A nanobody against an MmcQ/YjbR family DNA-binding protein

The surface covered by the nanobody lay along a glutamate-rich helical face of the target, an MmcQ/YjbR family DNA-binding protein, and continued onto a nonpolar, proline-rich loop near its C terminus. All structures and outcomes described here came from computer models, and none was checked by experiment.

The target sequence was: MTAPGDVPPEVLDRLRPICLGLPETYEEPAWVGTRWRIRKRTIAHVLTVDPDRQPVHARAAAVGQPACLLTFRSPLDEIAGLLATGHPFYKPDWSPNVMGMVLDANTDWEEVGELLTESYCVMAPKRLAARVIPPAPPIG

The starting nanobody was: QVQLQESGGGLVQAGGSLRLSCVASGRSLSPFIKVWFRQAPGKERKFVAAILRRLRLYAESVKGRFTISRDNAKNTVHLQMNSLKPEDTAVYYCHSWRLLEKESYWGKGTQVTVSS

Computed backbone of the complex, before any changes:
């Protein structure tokens, strides 16, 4: 059964392989939407925002209609570049290293994969972050 | 369908510098993680440096001496190698890794030789 504000299943089908492919990540429900975490630190949070019900998120994203939003962590020196891009990026004001992105039919999921991998590396212990780099193949 | 080609290797005296480049060609590929590995004779390939979008990772043995960077407009990754030591002598390989597709592409390598 879906609840009001549920994230579309097709969005979850895109996000799960990215997030759960990272070392020791786990998925859990948030108060609204779904989040993925490493060592109790959130690397990604997806939610469907209705401006009448989640006005803080809607205002931050400048959306006037229901929208699917993804928030994540960025290296501080990347934030200005993402904001200079404009849509789909926006800056939530509740943390210095949090970024937001409006998800829609034009979403570049390869870019989302890059962004979420960096979010993981910002938040994870260094030993786990190093495991994102694949080992050299044994055959050469 | 993607080819990676390294350049910039050669012979250099200890203490010198070299700049390696890796150009992707064929089709435009949005490499997820660009990595430099190196392989000394008779040894396994070892990680040297990696770059995500902005985040850079380095092997301890090269921190402070090597700098990885990318130029997306030219589909190129660079490795600036300063303060070179004879221990840095190796074939250096460019590698592009894509997490979702579990695909990797390798260059053929470029020889770096550091003489004392």
């Amino acid at each position: 059964m879906t609840a009001p504000g549920d994230v579309p299943p097709e969005v979850l089908d895109r996000l799960r392989p990215i997030c759960l492919g990272l070392p020791e990540t786990y998925e859990e429900p948030a108060w609204v939407g779904t989040r993925w975490r490493i060592r109790k630190r959130t690397i990604a949070h997806v939610l469907t925002v209705d401006p009448d019900r989640q006005p803080v998120h809607a205002r931050a994203a400048a959306v006037g209609q229901p929208a699917c939003l993804l928030t994540f962590r960025s290296p501080l020196d990347e934030i200005a570049g993402l904001l200079a891009t404009g849509h789909p990026f926006y800056k939530p004001d509740w943390s210095p290293n949090v970024m937001g992105m409006v998800l829609d039919a034009n979403t570049d999921w390869e870019e989302v994969g890059e962004l979420l991998t960096e979010s993981y590396c910002v938040m994870a212990p260094k030993r786990l972050a190093a495991r994102v780099i694949p080992p050299a193949p044994p055959i050469g | 369908q993607v080819q990676l080609q390294e350049s910039g290797g050669g012979l250099v005296q200890a203490g010198g510098s070299l700049r390696l480049s890796c150009v992707a060609s064929g089709r435009s590929l949005s490499p997820f993680i660009k990595v430099w590995f190196r392989q000394a004779p008779g040894k396994e390939r070892k990680f040297v440096a990696a770059i995500l979008r902005r985040l850079r990772l380095y092997a301890e043995s090269v921190k402070g001496r090597f700098t990885i960077s990318r130029d997306n407009a030219k589909n190129t990754v660079h490795l600036q190698m300063n303060s070179l030591k004879p221990e840095d002598t190796a074939v250096y390989y460019c590698h592009s890794w894509r997490l979702l597709e579990k695909e990797s592409y390798w260059g053929k390598g470029t020889q770096v030789t550091v003489s004392s």

Residues were numbered sequentially along each chain, without an antibody numbering scheme. The nanobody's CDR2 and CDR3 loops met the helical face, while mainly framework residues lay against the target's Ile133, Ala136 and Pro137. Each candidate was made from the baseline, the best design up to that point, and compared with it.

The first candidate had glycine in place of Leu52 and isoleucine in place of Leu57, both in CDR2. Leu52 had rested on the target's Thr117 and Glu118, while Leu57 had only grazed its Ile133. Predicted binding was far weaker, and the pair was discarded. The model found no reliable placement for the nanobody. Glycine removes a side chain and loosens the backbone, but its effect could not be separated from that of isoleucine.

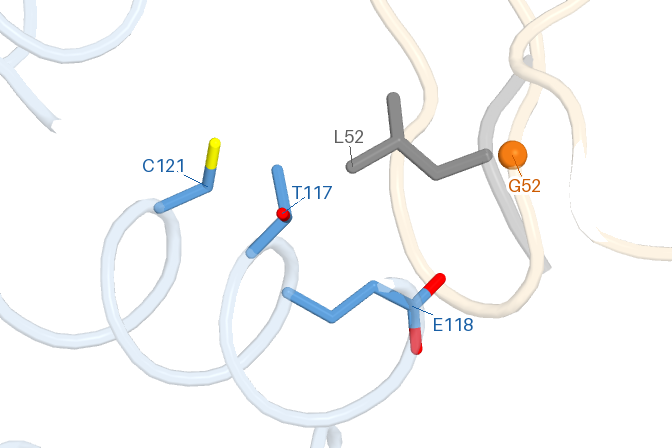
Glycine in place of Leu52, overlaid on the baseline pose near the target's Thr117, Glu118 and Cys121, with the old side chain gray, the new residue orange and the target's residues blue. Each close-up shows one of several predicted models, with close polar atoms joined by dashes; the text goes by what most predictions agree on, which may be fewer bonds.

Another candidate had glutamate in place of Arg53. This CDR2 arginine had formed salt bridges with the target's Glu78, Glu111 and Glu114, lain against Leu115, and hydrogen-bonded through its backbone to Glu118. The mutation was predicted to impair binding severely and was dropped. No dependable pose emerged, probably because a negative charge now faced a cluster of carboxylates.

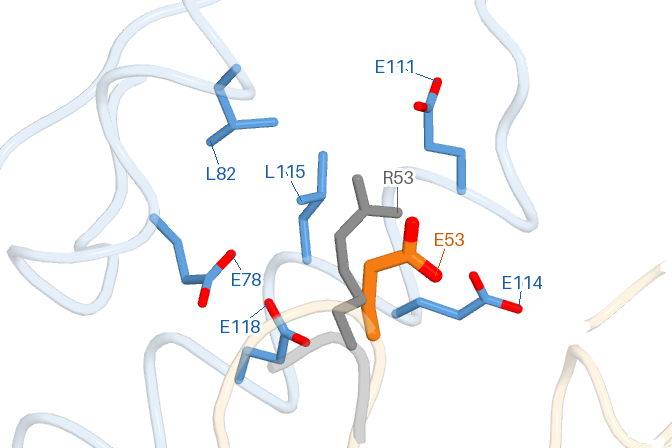
Glutamate in place of Arg53, with the target's Glu78, Glu111, Glu114 and Glu118.

In CDR3, phenylalanine was tried in place of Leu99, which had brushed the target's Gly21, Leu22 and Thr117. This candidate was superior by the score and became the baseline. The ring settled against the target's Leu22, Pro23 and Val132, and the nanobody's Trp97 gained a hydrogen bond to the Val132 backbone. In this setting, the larger side chain apparently reached a nonpolar patch that leucine had hardly used.

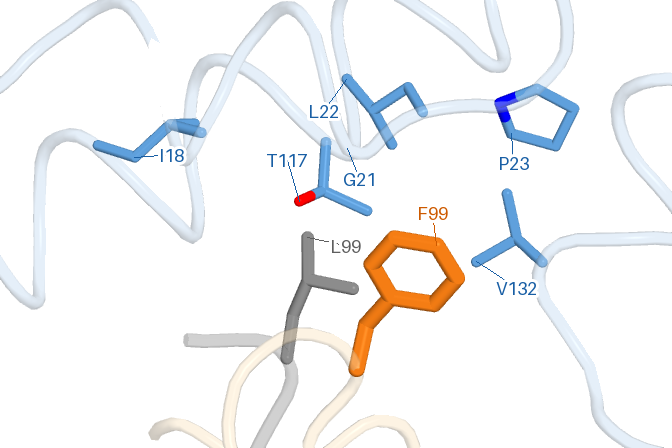
Phenylalanine in place of Leu99, with the target's Leu22, Pro23 and Val132.

The neighbouring position received valine in place of Leu100, which had leaned on the target's Ile18. Predicted binding was weaker, so leucine stayed. Valine still touched Ile18, although the framework's Arg45 and Tyr93 lost contact with the target's Ile139. The local contacts offered no clear explanation.

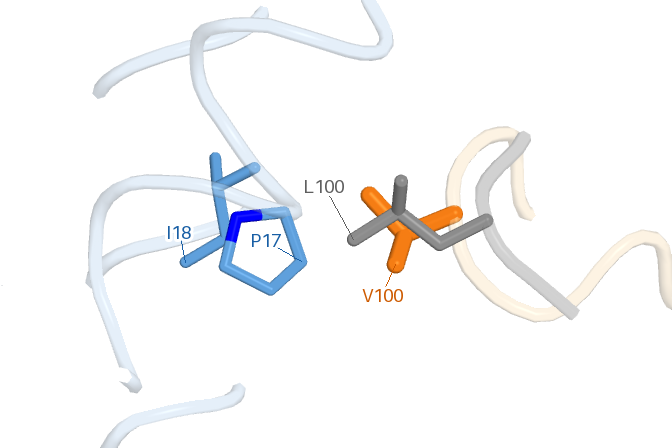
Valine in place of Leu100, beside the target's Pro17 and Ile18.

A double mutation in CDR2 put lysine in place of Arg53 and alanine in place of Leu55. Arg53 had engaged the glutamate cluster, and Leu55 had covered the target's Pro75, Glu118, Cys121 and Val122. The candidate was far inferior by the score and was set aside. Its pose was too uncertain to interpret. Lysine keeps the charge but lacks arginine's broad hydrogen-bonding group, and alanine gives up most of leucine's surface, so either could have contributed.

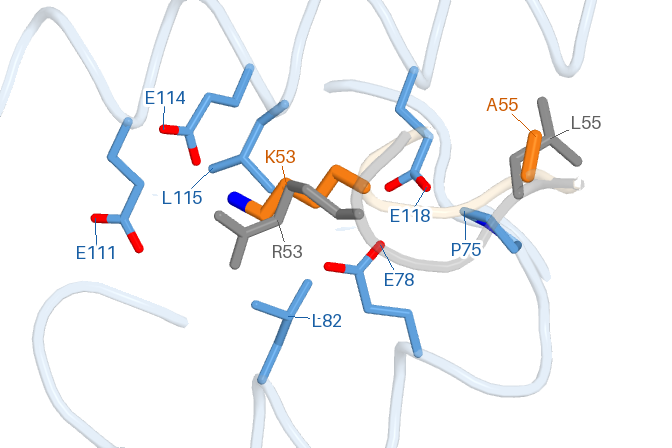
Lysine in place of Arg53 and alanine in place of Leu55, overlaid on the baseline pose near the target's Pro75, Glu78, Glu111, Glu114 and Glu118.

Valine in place of Leu55 was then examined alone, at the position that had spanned the target's Pro75, Glu118, Cys121 and Val122. It was predicted to diminish binding and was not adopted. Valine kept the backbone hydrogen bond to Glu118 and still touched Cys121, but no longer reached Pro75 or Val122. The nanobody's Trp97 also lost its hydrogen bond. The shorter side chain probably covered this patch less fully.

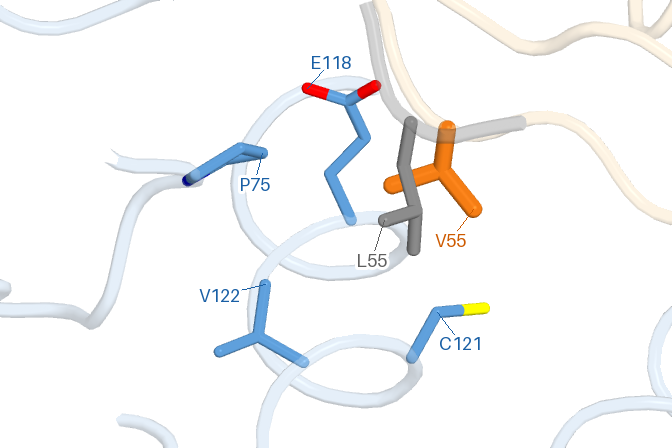
Valine in place of Leu55, with the target's Pro75, Glu118, Cys121 and Val122.

Glutamate in place of Arg53 was revisited on the Phe99 baseline, where the arginine still bridged the target's Glu78, Glu111 and Glu114. Predicted binding was much weaker, and arginine remained. This time a pose was obtained: the backbone hydrogen bond to Glu118 survived, but the salt bridges were gone and the new carboxylate sat close to Glu114. Attraction had apparently turned into repulsion.

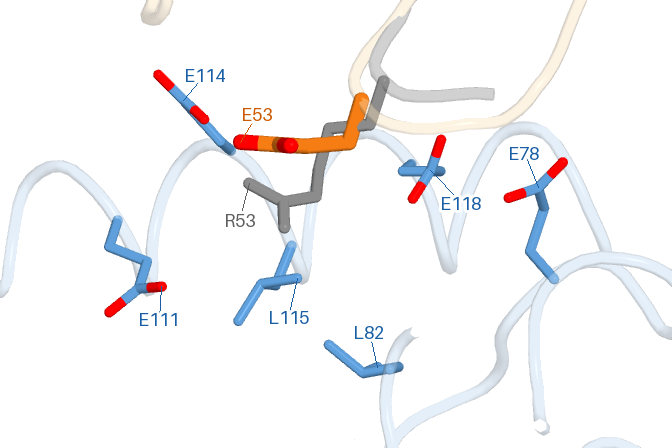
Glutamate in place of Arg53, among the target's Glu78, Glu111, Glu114 and Leu115.

The next candidate carried isoleucine in place of Phe99, whose ring had lain on the target's Leu22, Pro23 and Val132. It was inferior by the score, and phenylalanine was retained. Isoleucine only skimmed the target's Leu22 and Thr117. On this baseline, it seemed to surrender the ring's contacts without finding replacements.

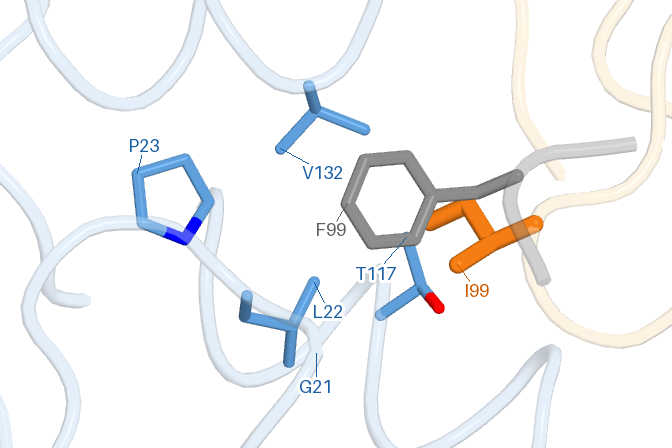
Isoleucine in place of Phe99, with the target's Leu22, Pro23, Thr117 and Val132.

Tyrosine was introduced in place of Arg56, a CDR2 residue in only glancing contact with the target's Asp77. The mutation was predicted to impair binding greatly and was rejected. No trustworthy pose was found, and so light a contact did not explain so large an effect. Arginine may have mattered for the loop's shape or for its charge near an acidic surface.

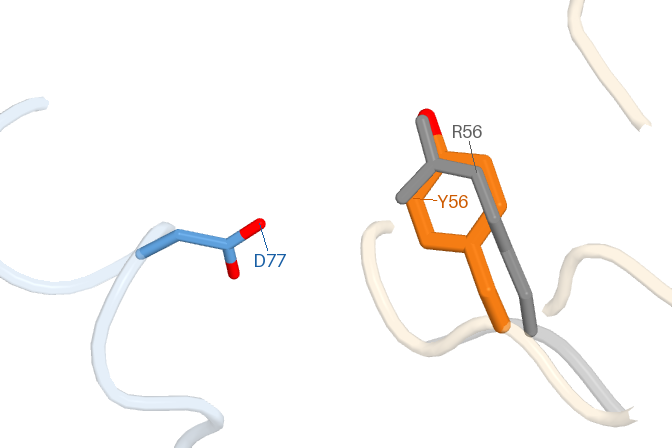
Tyrosine in place of Arg56, near the target's Asp77.

A further candidate had phenylalanine in place of Leu52, which by then touched the target's Thr117, Glu118 and Cys121. Predicted binding was weaker, leaving the baseline unchanged. The ring kept Thr117 and Glu118 but traded Cys121 for Glu114, while the nanobody's Val35 lost the target's Ile133 and its Arg45 lost Ala136 and Ile139. The extra bulk may have shifted the nanobody's seating on the C-terminal loop.

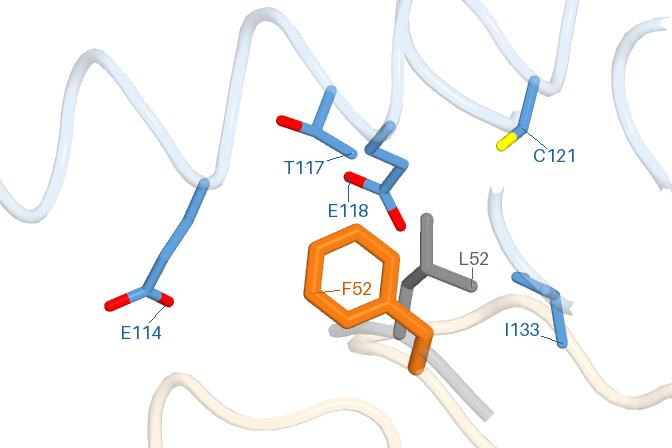
Phenylalanine in place of Leu52, with the target's Glu114, Thr117, Glu118 and Cys121.

Asparagine in place of Arg53 put a neutral amide where the arginine had paired with the target's glutamates. This candidate was far inferior by the score and went no further. The model could not place it with confidence. Since asparagine brings no like-charge repulsion, the result suggested that arginine's positive charge and reach were valuable in themselves.

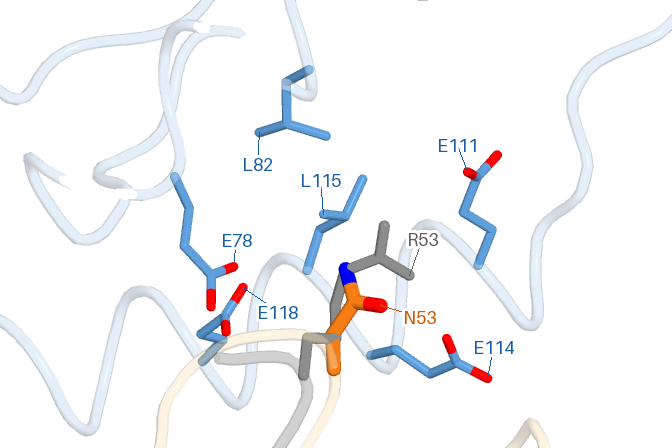
Asparagine in place of Arg53, with the target's Glu78, Glu111, Glu114 and Glu118.

Threonine was tested in place of Leu57, which had no persistent target contact in this baseline. It was predicted to diminish binding, and leucine was kept. Threonine did touch the target's Ile133, but the nanobody's Val35 lost that same residue, and its Arg45 parted from Ala136 and Ile139. The new contact perhaps came at the expense of the surrounding fit.

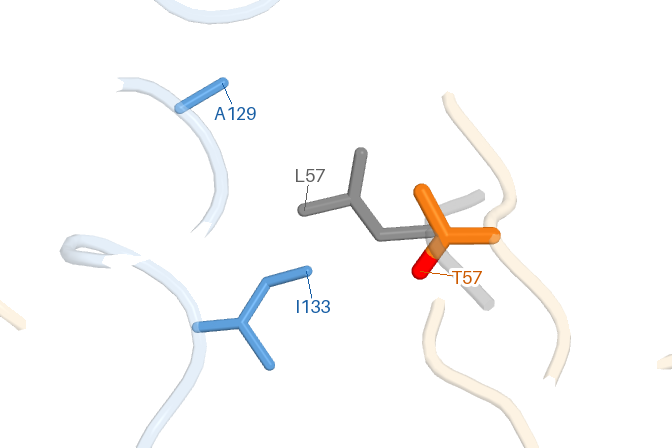
Threonine in place of Leu57, near the target's Ala129 and Ile133.

One candidate combined arginine in place of Pro31, in CDR1, with valine in place of Leu55. Pro31 had rested on the target's Glu110 and Glu114, and Leu55 on the patch around its Cys121. The pair was predicted to boost binding, and both mutations entered the baseline. Arg31 formed salt bridges with the target's Asp108 and Glu114, while Val55 again fell short of Pro75 and Val122. Because valine alone had been unfavorable on the same baseline, the gain most likely came from arginine complementing the acidic surface.

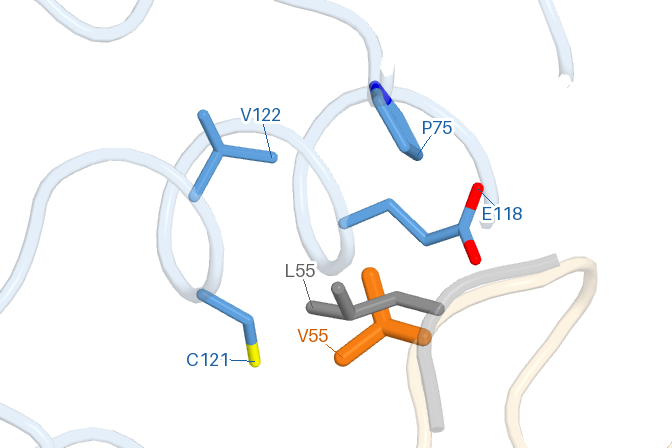
Valine in place of Leu55, with the target's Pro75, Glu118, Cys121 and Val122.

Isoleucine in place of Phe99 was then tried on this new baseline, in which the ring lay against the target's Ile18 and Leu22. Predicted binding was stronger, and the mutation was carried forward. Ile99 sat against the target's Gly113 and Glu114, and the backbones of the nanobody's Ile99, Leu100 and Glu101 all hydrogen-bonded to the target's Glu110. The mutation that had earlier been inferior thus gave a different CDR3 arrangement, possibly one made accessible by the changes at positions 31 and 55.

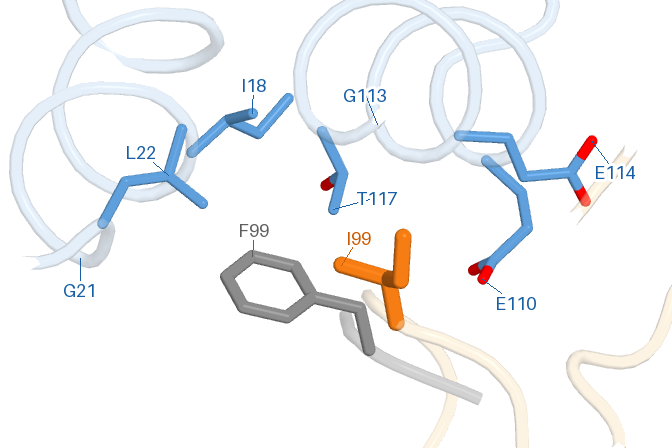
Isoleucine in place of Phe99, with the target's Ile18, Leu22, Glu110, Gly113 and Glu114.

Methionine was substituted in place of Leu57, which now nestled against the target's Cys121, Ala129 and Ile133. The candidate was inferior by the score and was not kept. Methionine touched the same residues, so its own contacts did not explain the result. Elsewhere, the nanobody's Val55 lost the target's Cys121, its Ile99 lost Gly113, and its Lys63 approached the like-charged Lys126, which suggested a less favorable overall fit.

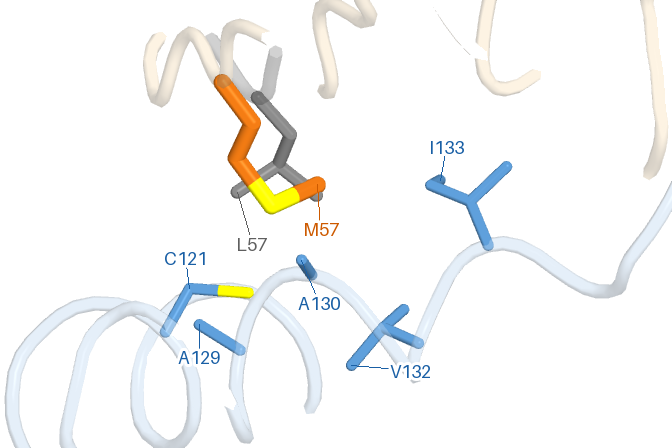
Methionine in place of Leu57, with the target's Cys121, Ala129 and Ile133.

Asparagine in place of Leu52 was paired with isoleucine in place of Leu57. The former leucine had contacted the target's Thr117 and Glu118, the latter its Cys121, Ala129 and Ile133. Together they were predicted to impair binding severely, and the baseline stood. No credible pose resulted. A polar amide may have suited position 52 poorly, but both candidates that shrank this residue also carried Ile57, so the cause remained unresolved.

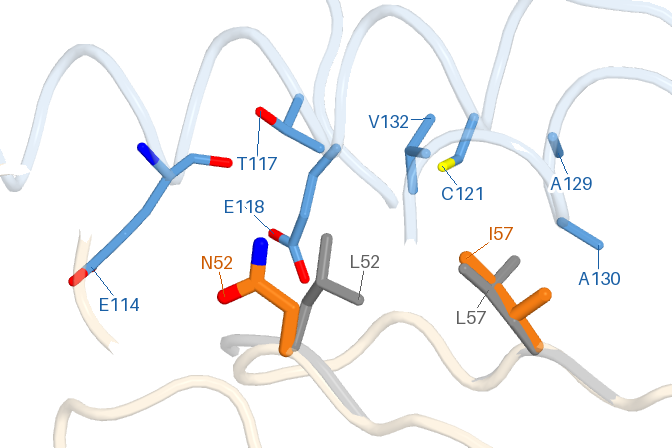
Asparagine in place of Leu52 and isoleucine in place of Leu57, overlaid on the baseline pose near the target's Thr117, Glu118, Cys121 and Ala129.

The best design overall had arginine in place of Pro31, valine in place of Leu55 and isoleucine in place of Leu99. It was far superior to the starting nanobody by the score, and its interface was modelled with confidence.

Its sequence was: QVQLQESGGGLVQAGGSLRLSCVASGRSLSRFIKVWFRQAPGKERKFVAAILRRVRLYAESVKGRFTISRDNAKNTVHLQMNSLKPEDTAVYYCHSWRILEKESYWGKGTQVTVSS

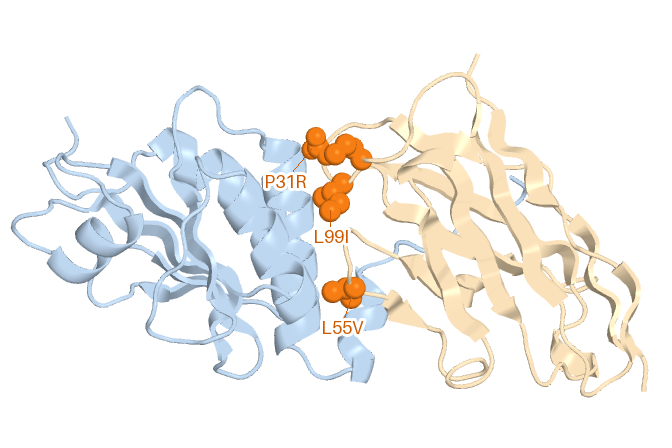
The final complex, with the target pale blue, the nanobody pale orange and the side chains that differ from the start as orange spheres.

The predictions favored a binder that met this target's acidic face with arginines: Arg53 for the target's Glu78, Glu111 and Glu114, and Arg31 for its Asp108 and Glu114. Every candidate that replaced Arg53 or the lightly contacting Arg56 was far inferior. Backbone hydrogen bonds complemented these charges, running from binder positions 53 to 55 to the target's Glu118, and from positions 99 to 101 to its Glu110.

Around this polar core, the predictions favored nonpolar side chains of a particular size. Leucine was preferred at binder positions 52, 57 and 100, and also at 55 when that position was varied alone, although the best design carried valine. Position 99 favored phenylalanine before Arg31 and Val55 were present, and isoleucine afterwards. The binder's Val35, Phe37, Arg45, Phe47 and Trp106 covered the target's C-terminal loop but were never varied. The changes to avoid were an acidic or short neutral residue at 53, tyrosine at 56, an aromatic ring at 52, and paired replacements of the leucines at 52 and 57.